The target is PTS mannose/fructose/sorbose transporter subunit IIB from Holdemania.

Target sequence: MIKLIRSDDRLIHGQCVTQIVKLYAIQHILVIDDFTATNPFLKRIFEKAVPSNITAEALTFDQAISAARKAVDNEVSTLILMKTPLVMQRLLEAVEDLPKDLNIASLAAGQDRTAVTKYAYLTPQEISAVKQMSEDGVHIWFRLIPTSPCTEWDSIKMNY

Starting binder sequence: MTRLQQLVAMMERLGFSPEELRAFVEEFEPFAEDEDSAEGASEEQRKVFRYAVRVIDRHFFRV

Modelled complex:
Amino acid sequence: MIKLIRSDDRLIHGQCVTQIVKLYAIQHILVIDDFTATNPFLKRIFEKAVPSNITAEALTFDQAISAARKAVDNEVSTLILMKTPLVMQRLLEAVEDLPKDLNIASLAAGQDRTAVTKYAYLTPQEISAVKQMSEDGVHIWFRLIPTSPCTEWDSIKMNY
Amino acid sequence: MTRLQQLVAMMERLGFSPEELRAFVEEFEPFAEDEDSAEGASEEQRKVFRYAVRVIDRHFFRV
Repeated sequence: MIKLIRSDDRLIHGQCVTQIVKLYAIQHILVIDDFTATNPFLKRIFEKAVPSNITAEALTFDQAISAARKAVDNEVSTLILMKTPLVMQRLLEAVEDLPKDLNIASLAAGQDRTAVTKYAYLTPQEISAVKQMSEDGVHIWFRLIPTSPCTEWDSIKMNY
Repeated sequence: MTRLQQLVAMMERLGFSPEELRAFVEEFEPFAEDEDSAEGASEEQRKVFRYAVRVIDRHFFRV
């Protein structure tokens, strides 16, 4: 069962993941990131770096399609992590029964990025993807950690 | 204690084998003396090292 799908450009960042794991009773973490999954040290570090009662996989996007399909139907409470909302858009196209719900956390400031929240700076491509997913019925909400304020995309979408 | 030394110590506590630890230290040798400059490190090595430090955030590993 997929409990949360989260976009965070840091993927794993300390205490935030611990709070999410407790809040959603996560048993397994799927990280969808080609860079992480194809670097043998990063992949191994991530997969060992979770609490002892949690399992984790770092997967390429192609590997993640079958893993996400399995997570939809199994009884393993699963967190899906990705670096950008663009990955969610691709995943929704590839996995028919994927939950239509996306948490957007951190997207660092940079060139050609617009501050949507204090911690989420999106490119034009990412804003376009968020708009399209929202029009397709995806619930999109911005929250850095469980104790942070939540900003619903529906409450700000008229500005984009 | 350097960030590389801290990272290796945490990897050891996570159960990485001596061979895995040796391979990691060899790959990230540019960070052994001066992590801020890390002279000779490629951009990919810098990205990997920086990201590995984030993954091994102290709070995440103490659960």

All structures and outcomes here come from computational predictions, and none has been measured.

The first step is E33D, in a binder loop where E33 has no lasting contact with the target. E33D in the binder leaves predicted binding about as it is, so the parent sequence stays. D33 makes no lasting contact either, although the binder shifts on the target. Shortening an acidic side chain away from the interface probably matters little.

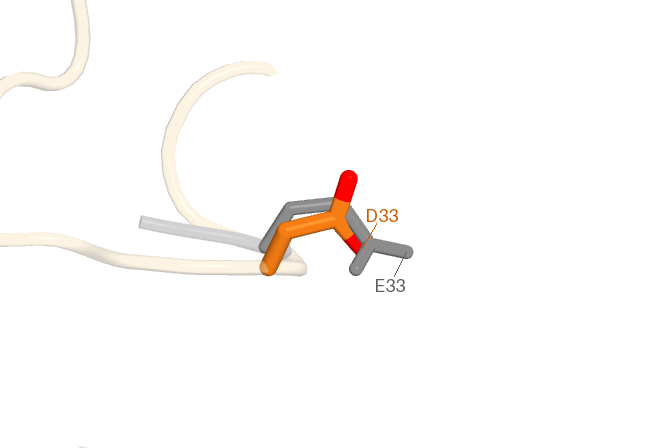
E33D, with the old binder laid onto the new pose and no target residue near enough to draw; close-ups show the old side chain in gray, the new one in orange and target residues in blue. Only one of the repeated predictions is pictured each time, with dashes for its possible hydrogen bonds; a bond that most other predictions lack is treated as absent in the text.

E27K reverses a charge on the binder's second helix, where E27 rests against target F41. If you make this mutation, predicted binding stays roughly level, and it is not kept. K27 still meets F41, which suggests that the ring uses the hydrocarbon stem common to glutamate and lysine, whatever the charge at the tip.

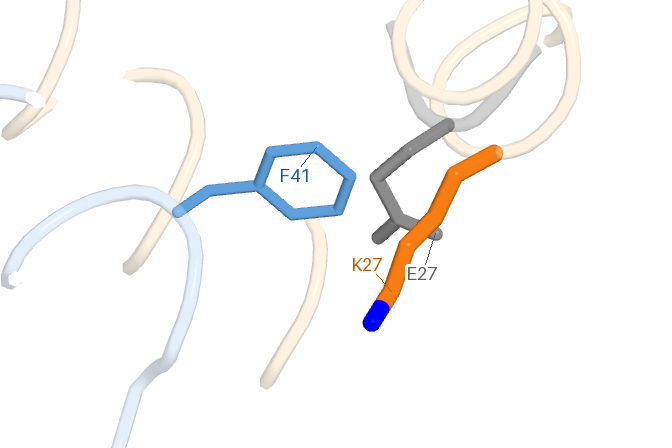
E27K beside target F41.

V48Y puts an aromatic ring on the binder's third helix, where V48 sits among target F35, N39 and L42. The substitution reduces predicted affinity and is dropped. The binder can no longer be placed reliably, so there are no new contacts to interpret. Tyrosine may be too large for the space valine occupies.

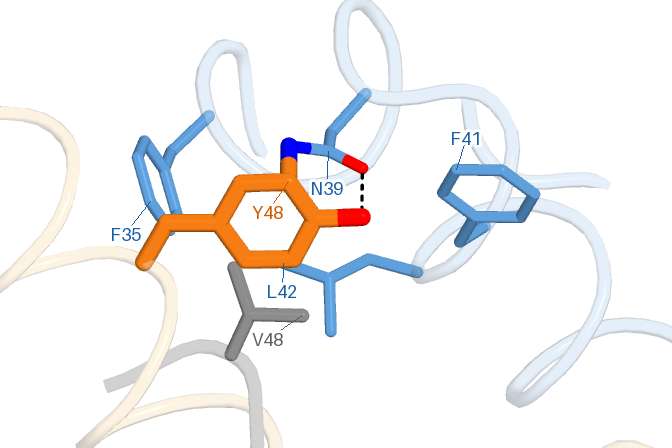
V48Y with target F35, N39, F41 and L42.

Back on the second helix, F28I replaces a ring that touches target F41. This mutation weakens predicted binding and is set aside. The binder's position becomes uncertain. One plausible reading is that isoleucine, though hydrophobic, lacks the reach and flat face that phenylalanine offers to F41.

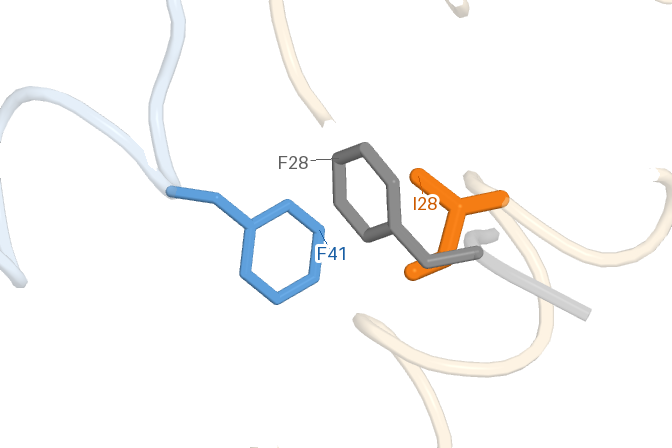
F28I beside target F41.

A23F enlarges another second-helix residue that lies against target F41. If you make it, predicted binding goes down, and the parent sequence keeps alanine. No dependable arrangement of the complex emerges. A small side chain here may be what lets the helix come close to F41.

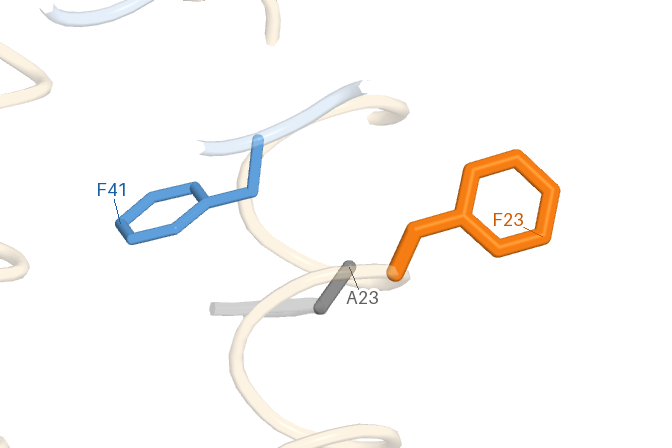
A23F beside target F41.

The neighboring binder residue, F24, also contacts target F41, and F24E makes it acidic. The substitution lowers predicted affinity and is discarded. The resulting pose is too uncertain to read, but placing a carboxylate against a nonpolar surface would be expected to cost favorable interactions with water.

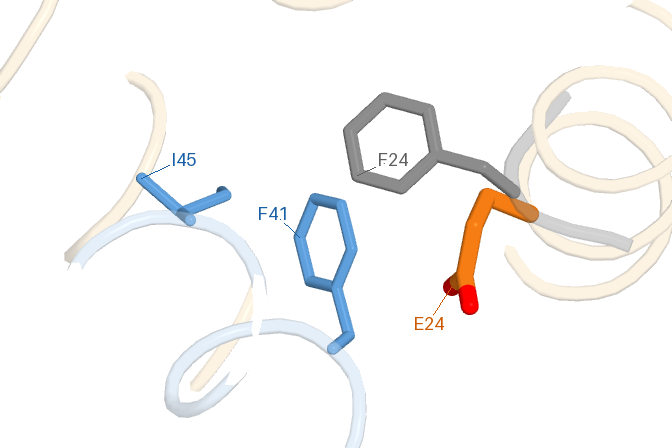
F24E with target F41 and I45.

F24V exchanges the same ring, again next to target F41, for a small branched side chain. This mutation leaves predicted binding essentially unchanged and is not carried forward. V24 still touches F41, and the binder shifts so that its V48 also reaches F41, while its Y51 meets target F46 and hydrogen-bonds to target T36. Position 24 apparently can do without a ring if it remains nonpolar, perhaps helped by this adjustment.

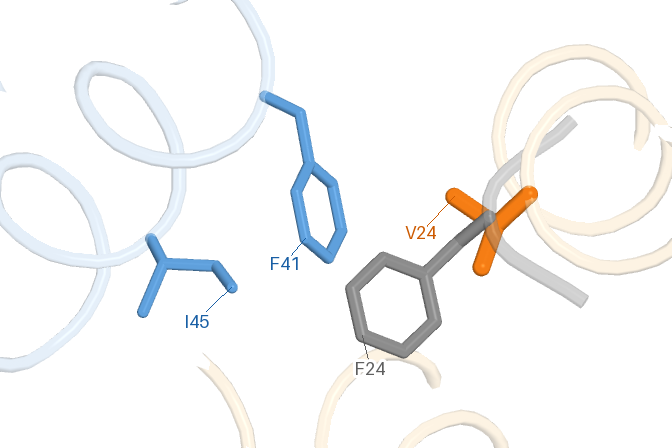
F24V with target F41 and I45.

The next step, F24D, puts a short acid in place of that ring beside target F41. If you make this change, predicted binding falls, so F24 stays. As with glutamate, the binder has no well-defined placement. With both acids unfavorable and valine tolerated, hydrophobic character seems to count for more than size here.

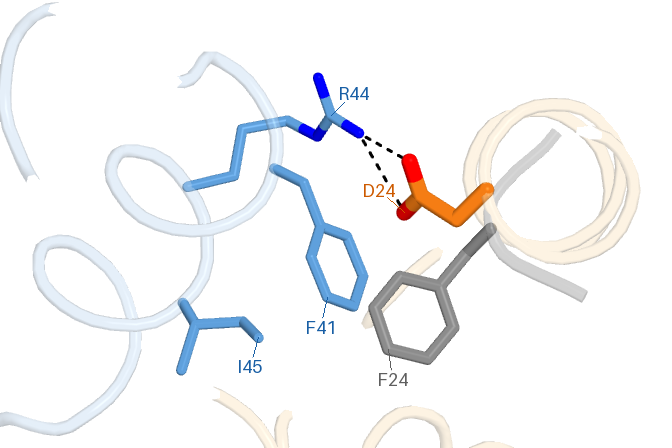
F24D with target F41, R44 and I45.

E27P introduces proline into the second helix, where binder E27 leans on target F41. The substitution reduces predicted affinity and is not kept. The modelled complex is unreliable. Because lysine is tolerated at this position, the likely cause lies in the backbone: proline lacks the amide hydrogen needed for helical hydrogen bonding and may distort the segment facing F41.

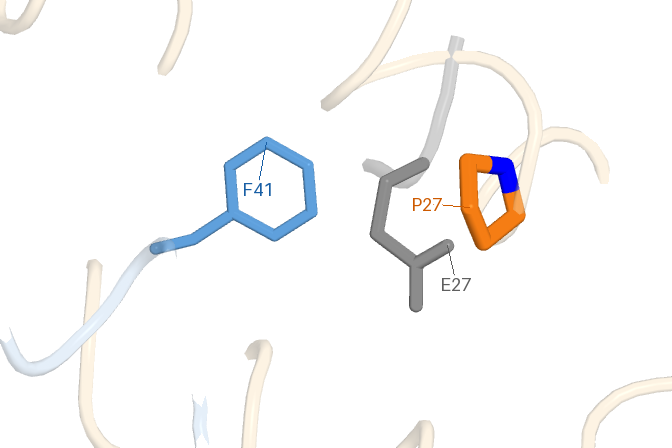
E27P beside target F41.

R58D reverses a charge on the third helix, where binder R58 has no consistent partner on the target. R58D in the binder greatly strengthens predicted binding and enters the parent sequence. D58 forms a salt bridge with target R10 and touches target H13. The pose shifts too: binder Y51 reaches target F46 and binder H59 reaches target A49, while binder F60 and F61 let go of target I12 and A49, respectively. The gain could come from the new charge pair, from removing an arginine that is unfavorable near R10, or from the accompanying repacking.

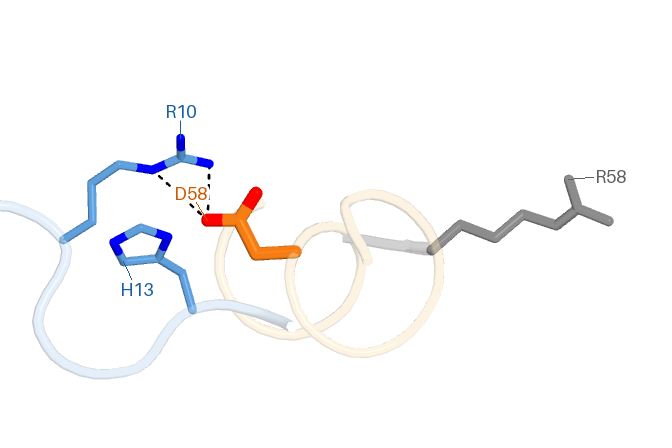
R58D with target R10 and H13, the old binder laid onto the new pose.

In this new parent sequence, I56 on the third helix contacts target I45, and I56L moves its side-chain branch outward by a carbon. If you make I56L, predicted binding goes up, and the mutation is carried forward with R58D. L56 touches the same I45, so the contacts alone do not explain the gain. Leucine may fit more comfortably, and it generally favors helices more than isoleucine does.

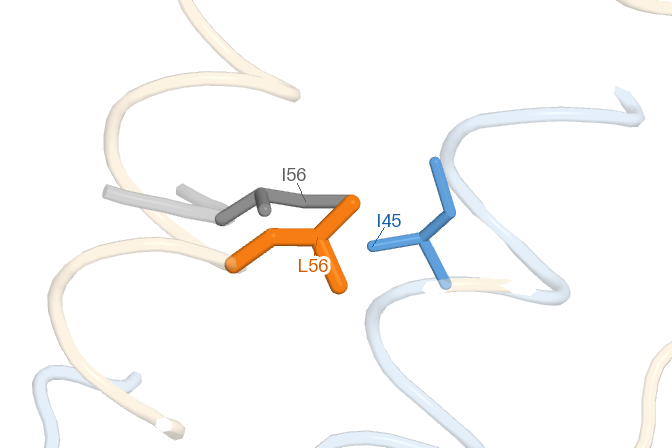
I56L beside target I45.

V48L adds a carbon to the binder valine nestled among target F35, N39 and L42. The substitution sharply reduces predicted affinity and is dropped. L48 keeps all those partners, so no lost contact accounts for the result. Taken with V48Y, it suggests a tight site where even a modestly longer hydrophobic side chain fits poorly.

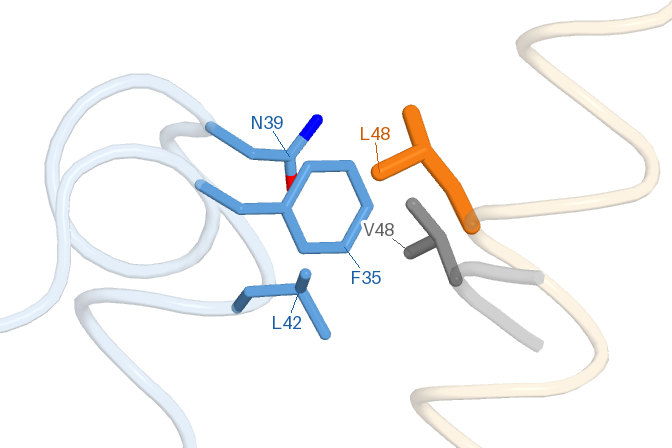
V48L with target F35, N39 and L42.

Next door on the third helix, K47R changes a basic residue lying against target F35. The mutation has little effect on predicted binding, and the parent sequence retains lysine. R47 also lies against F35, probably because either long side chain can offer its stem to the ring.

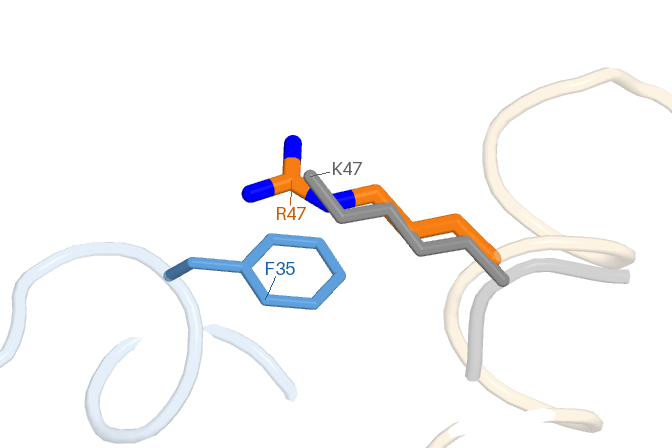
K47R beside target F35.

Y51P removes a large third-helix side chain that contacts target F35, L42 and F46. If you make this mutation, predicted binding stays about put, and it is not adopted. P51 only grazes L42, and binder H59 loses its hydrogen bond to the backbone of target A49. The contacts do not explain why these losses, along with a proline in a helix, cost so little. Possibly tyrosine's bulk carries a penalty that offsets its packing.

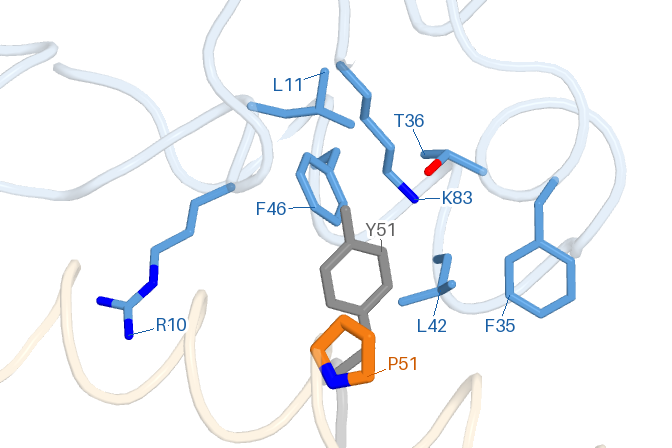
Y51P with nearby target residues, including F35, L42 and F46.

On the binder's first helix, L14Y alters a leucine that touches target K48 and A49. The substitution greatly lowers predicted affinity, so leucine stays. Y14 keeps K48 but loses A49. Farther away, binder L56 parts from target I45, and binder H59 loses both its contact with target V50 and its hydrogen bond to the A49 backbone. The larger ring may wedge this side of the interface apart.

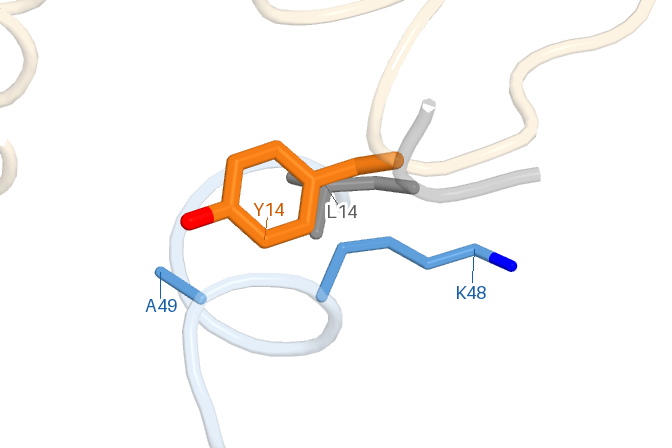
L14Y with target K48 and A49.

D58T puts a small neutral residue in place of the binder aspartate that pairs with target R10 and touches target H13. This mutation leaves predicted binding much as it is, and D58 remains in the parent sequence. T58 keeps the H13 contact without the salt bridge, while binder R62 picks up target Q15. The earlier gain from R58D may therefore owe more to removing arginine than to forming the salt bridge.

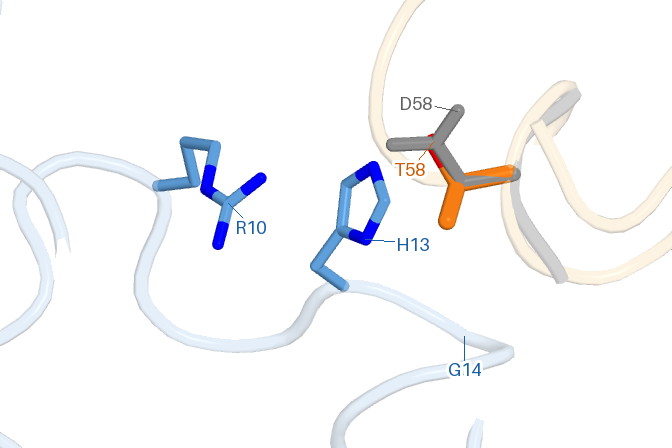
D58T with target R10, H13 and G14.

H59Y changes the third-helix histidine that rests on target A49 and V50 and hydrogen-bonds to the A49 backbone. If you make it, predicted binding holds about steady, and the mutation is not retained. Y59 contacts both residues but lacks the hydrogen bond, suggesting that a ring covering this target loop is sufficient.

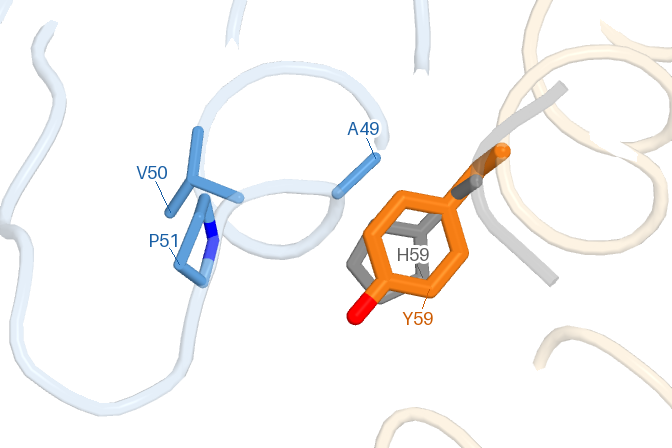
H59Y with target A49, V50 and P51.

V55T swaps a methyl for a hydroxyl on the third helix, where binder V55 meets target I45 and F46. The substitution is roughly neutral for predicted affinity, and valine stays. T55 preserves both contacts. Threonine has nearly the same branched shape, which probably makes its added polarity tolerable.

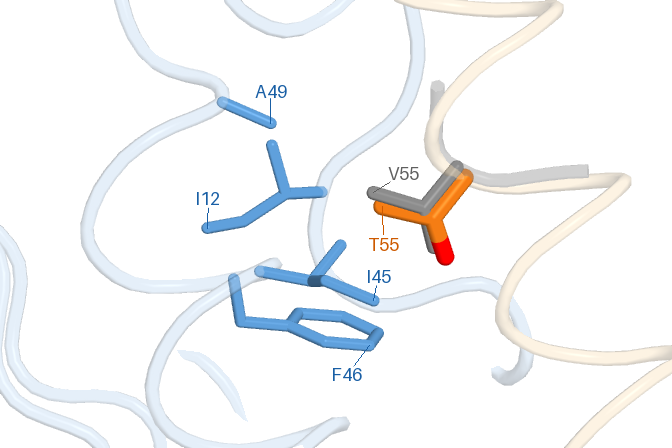
V55T with target I12, I45, F46 and A49.

Y51I puts a branched aliphatic side chain in place of the binder tyrosine that spans target F35, L42 and F46. Y51I in the binder greatly strengthens predicted binding and is kept. I51 holds L42 and F46 but gives up F35. Binder D58 also loses target H13, and binder H59 loses its hydrogen bond to the target A49 backbone, so added contacts are not the explanation. A reading that also fits Y51P is that tyrosine is too bulky and proline relieves the crowding at the expense of packing, whereas isoleucine relieves it and still fills the site.

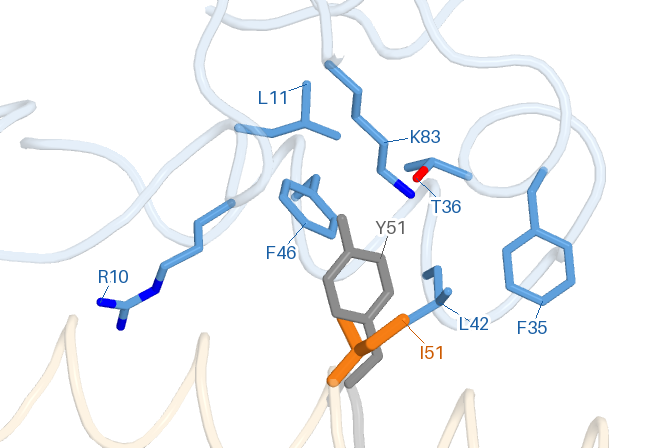
Y51I with nearby target residues, including F35, L42 and F46.

The best design overall is Y51I+I56L+R58D, which is predicted to bind far better than the starting binder and has a confidently modelled interface.

Final binder sequence: MTRLQQLVAMMERLGFSPEELRAFVEEFEPFAEDEDSAEGASEEQRKVFRIAVRVLDDHFFRV

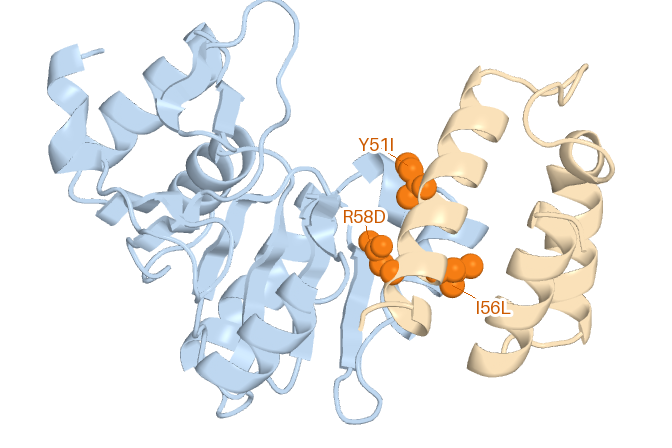
The whole final complex, with the target in pale blue, the binder in pale orange and side chains that differ from the start as orange spheres.

The predictions favor a binder that covers the target's helical hydrophobic surface, formed by F35, F41, L42, I45 and F46, with carefully sized side chains. On the binder's third helix, that means compact valine at 48, isoleucine at 51 against target L42 and F46, valine or similarly shaped threonine at 55, and leucine at 56 against target I45. The second helix surrounds target F41 and does best with a small residue at 23, a nonpolar one at 24 and phenylalanine at 28, while either charge is accepted at 27.

Around this core, the predictions favor binder leucine at 14 beside target K48, lysine or arginine at 47 beside target F35, histidine or tyrosine at 59 over target A49 and V50, and a short acidic or neutral residue at 58 near target R10. In the final model, binder F16 also rests on target R44, I45 and K48, and binder E20 forms a salt bridge with R44, although no step tests either position.

The changes to avoid in the binder, according to these predictions, are extra bulk at 14, 23 or 48, acids at 24, proline at 27, isoleucine in place of the ring at 28, and arginine at 58.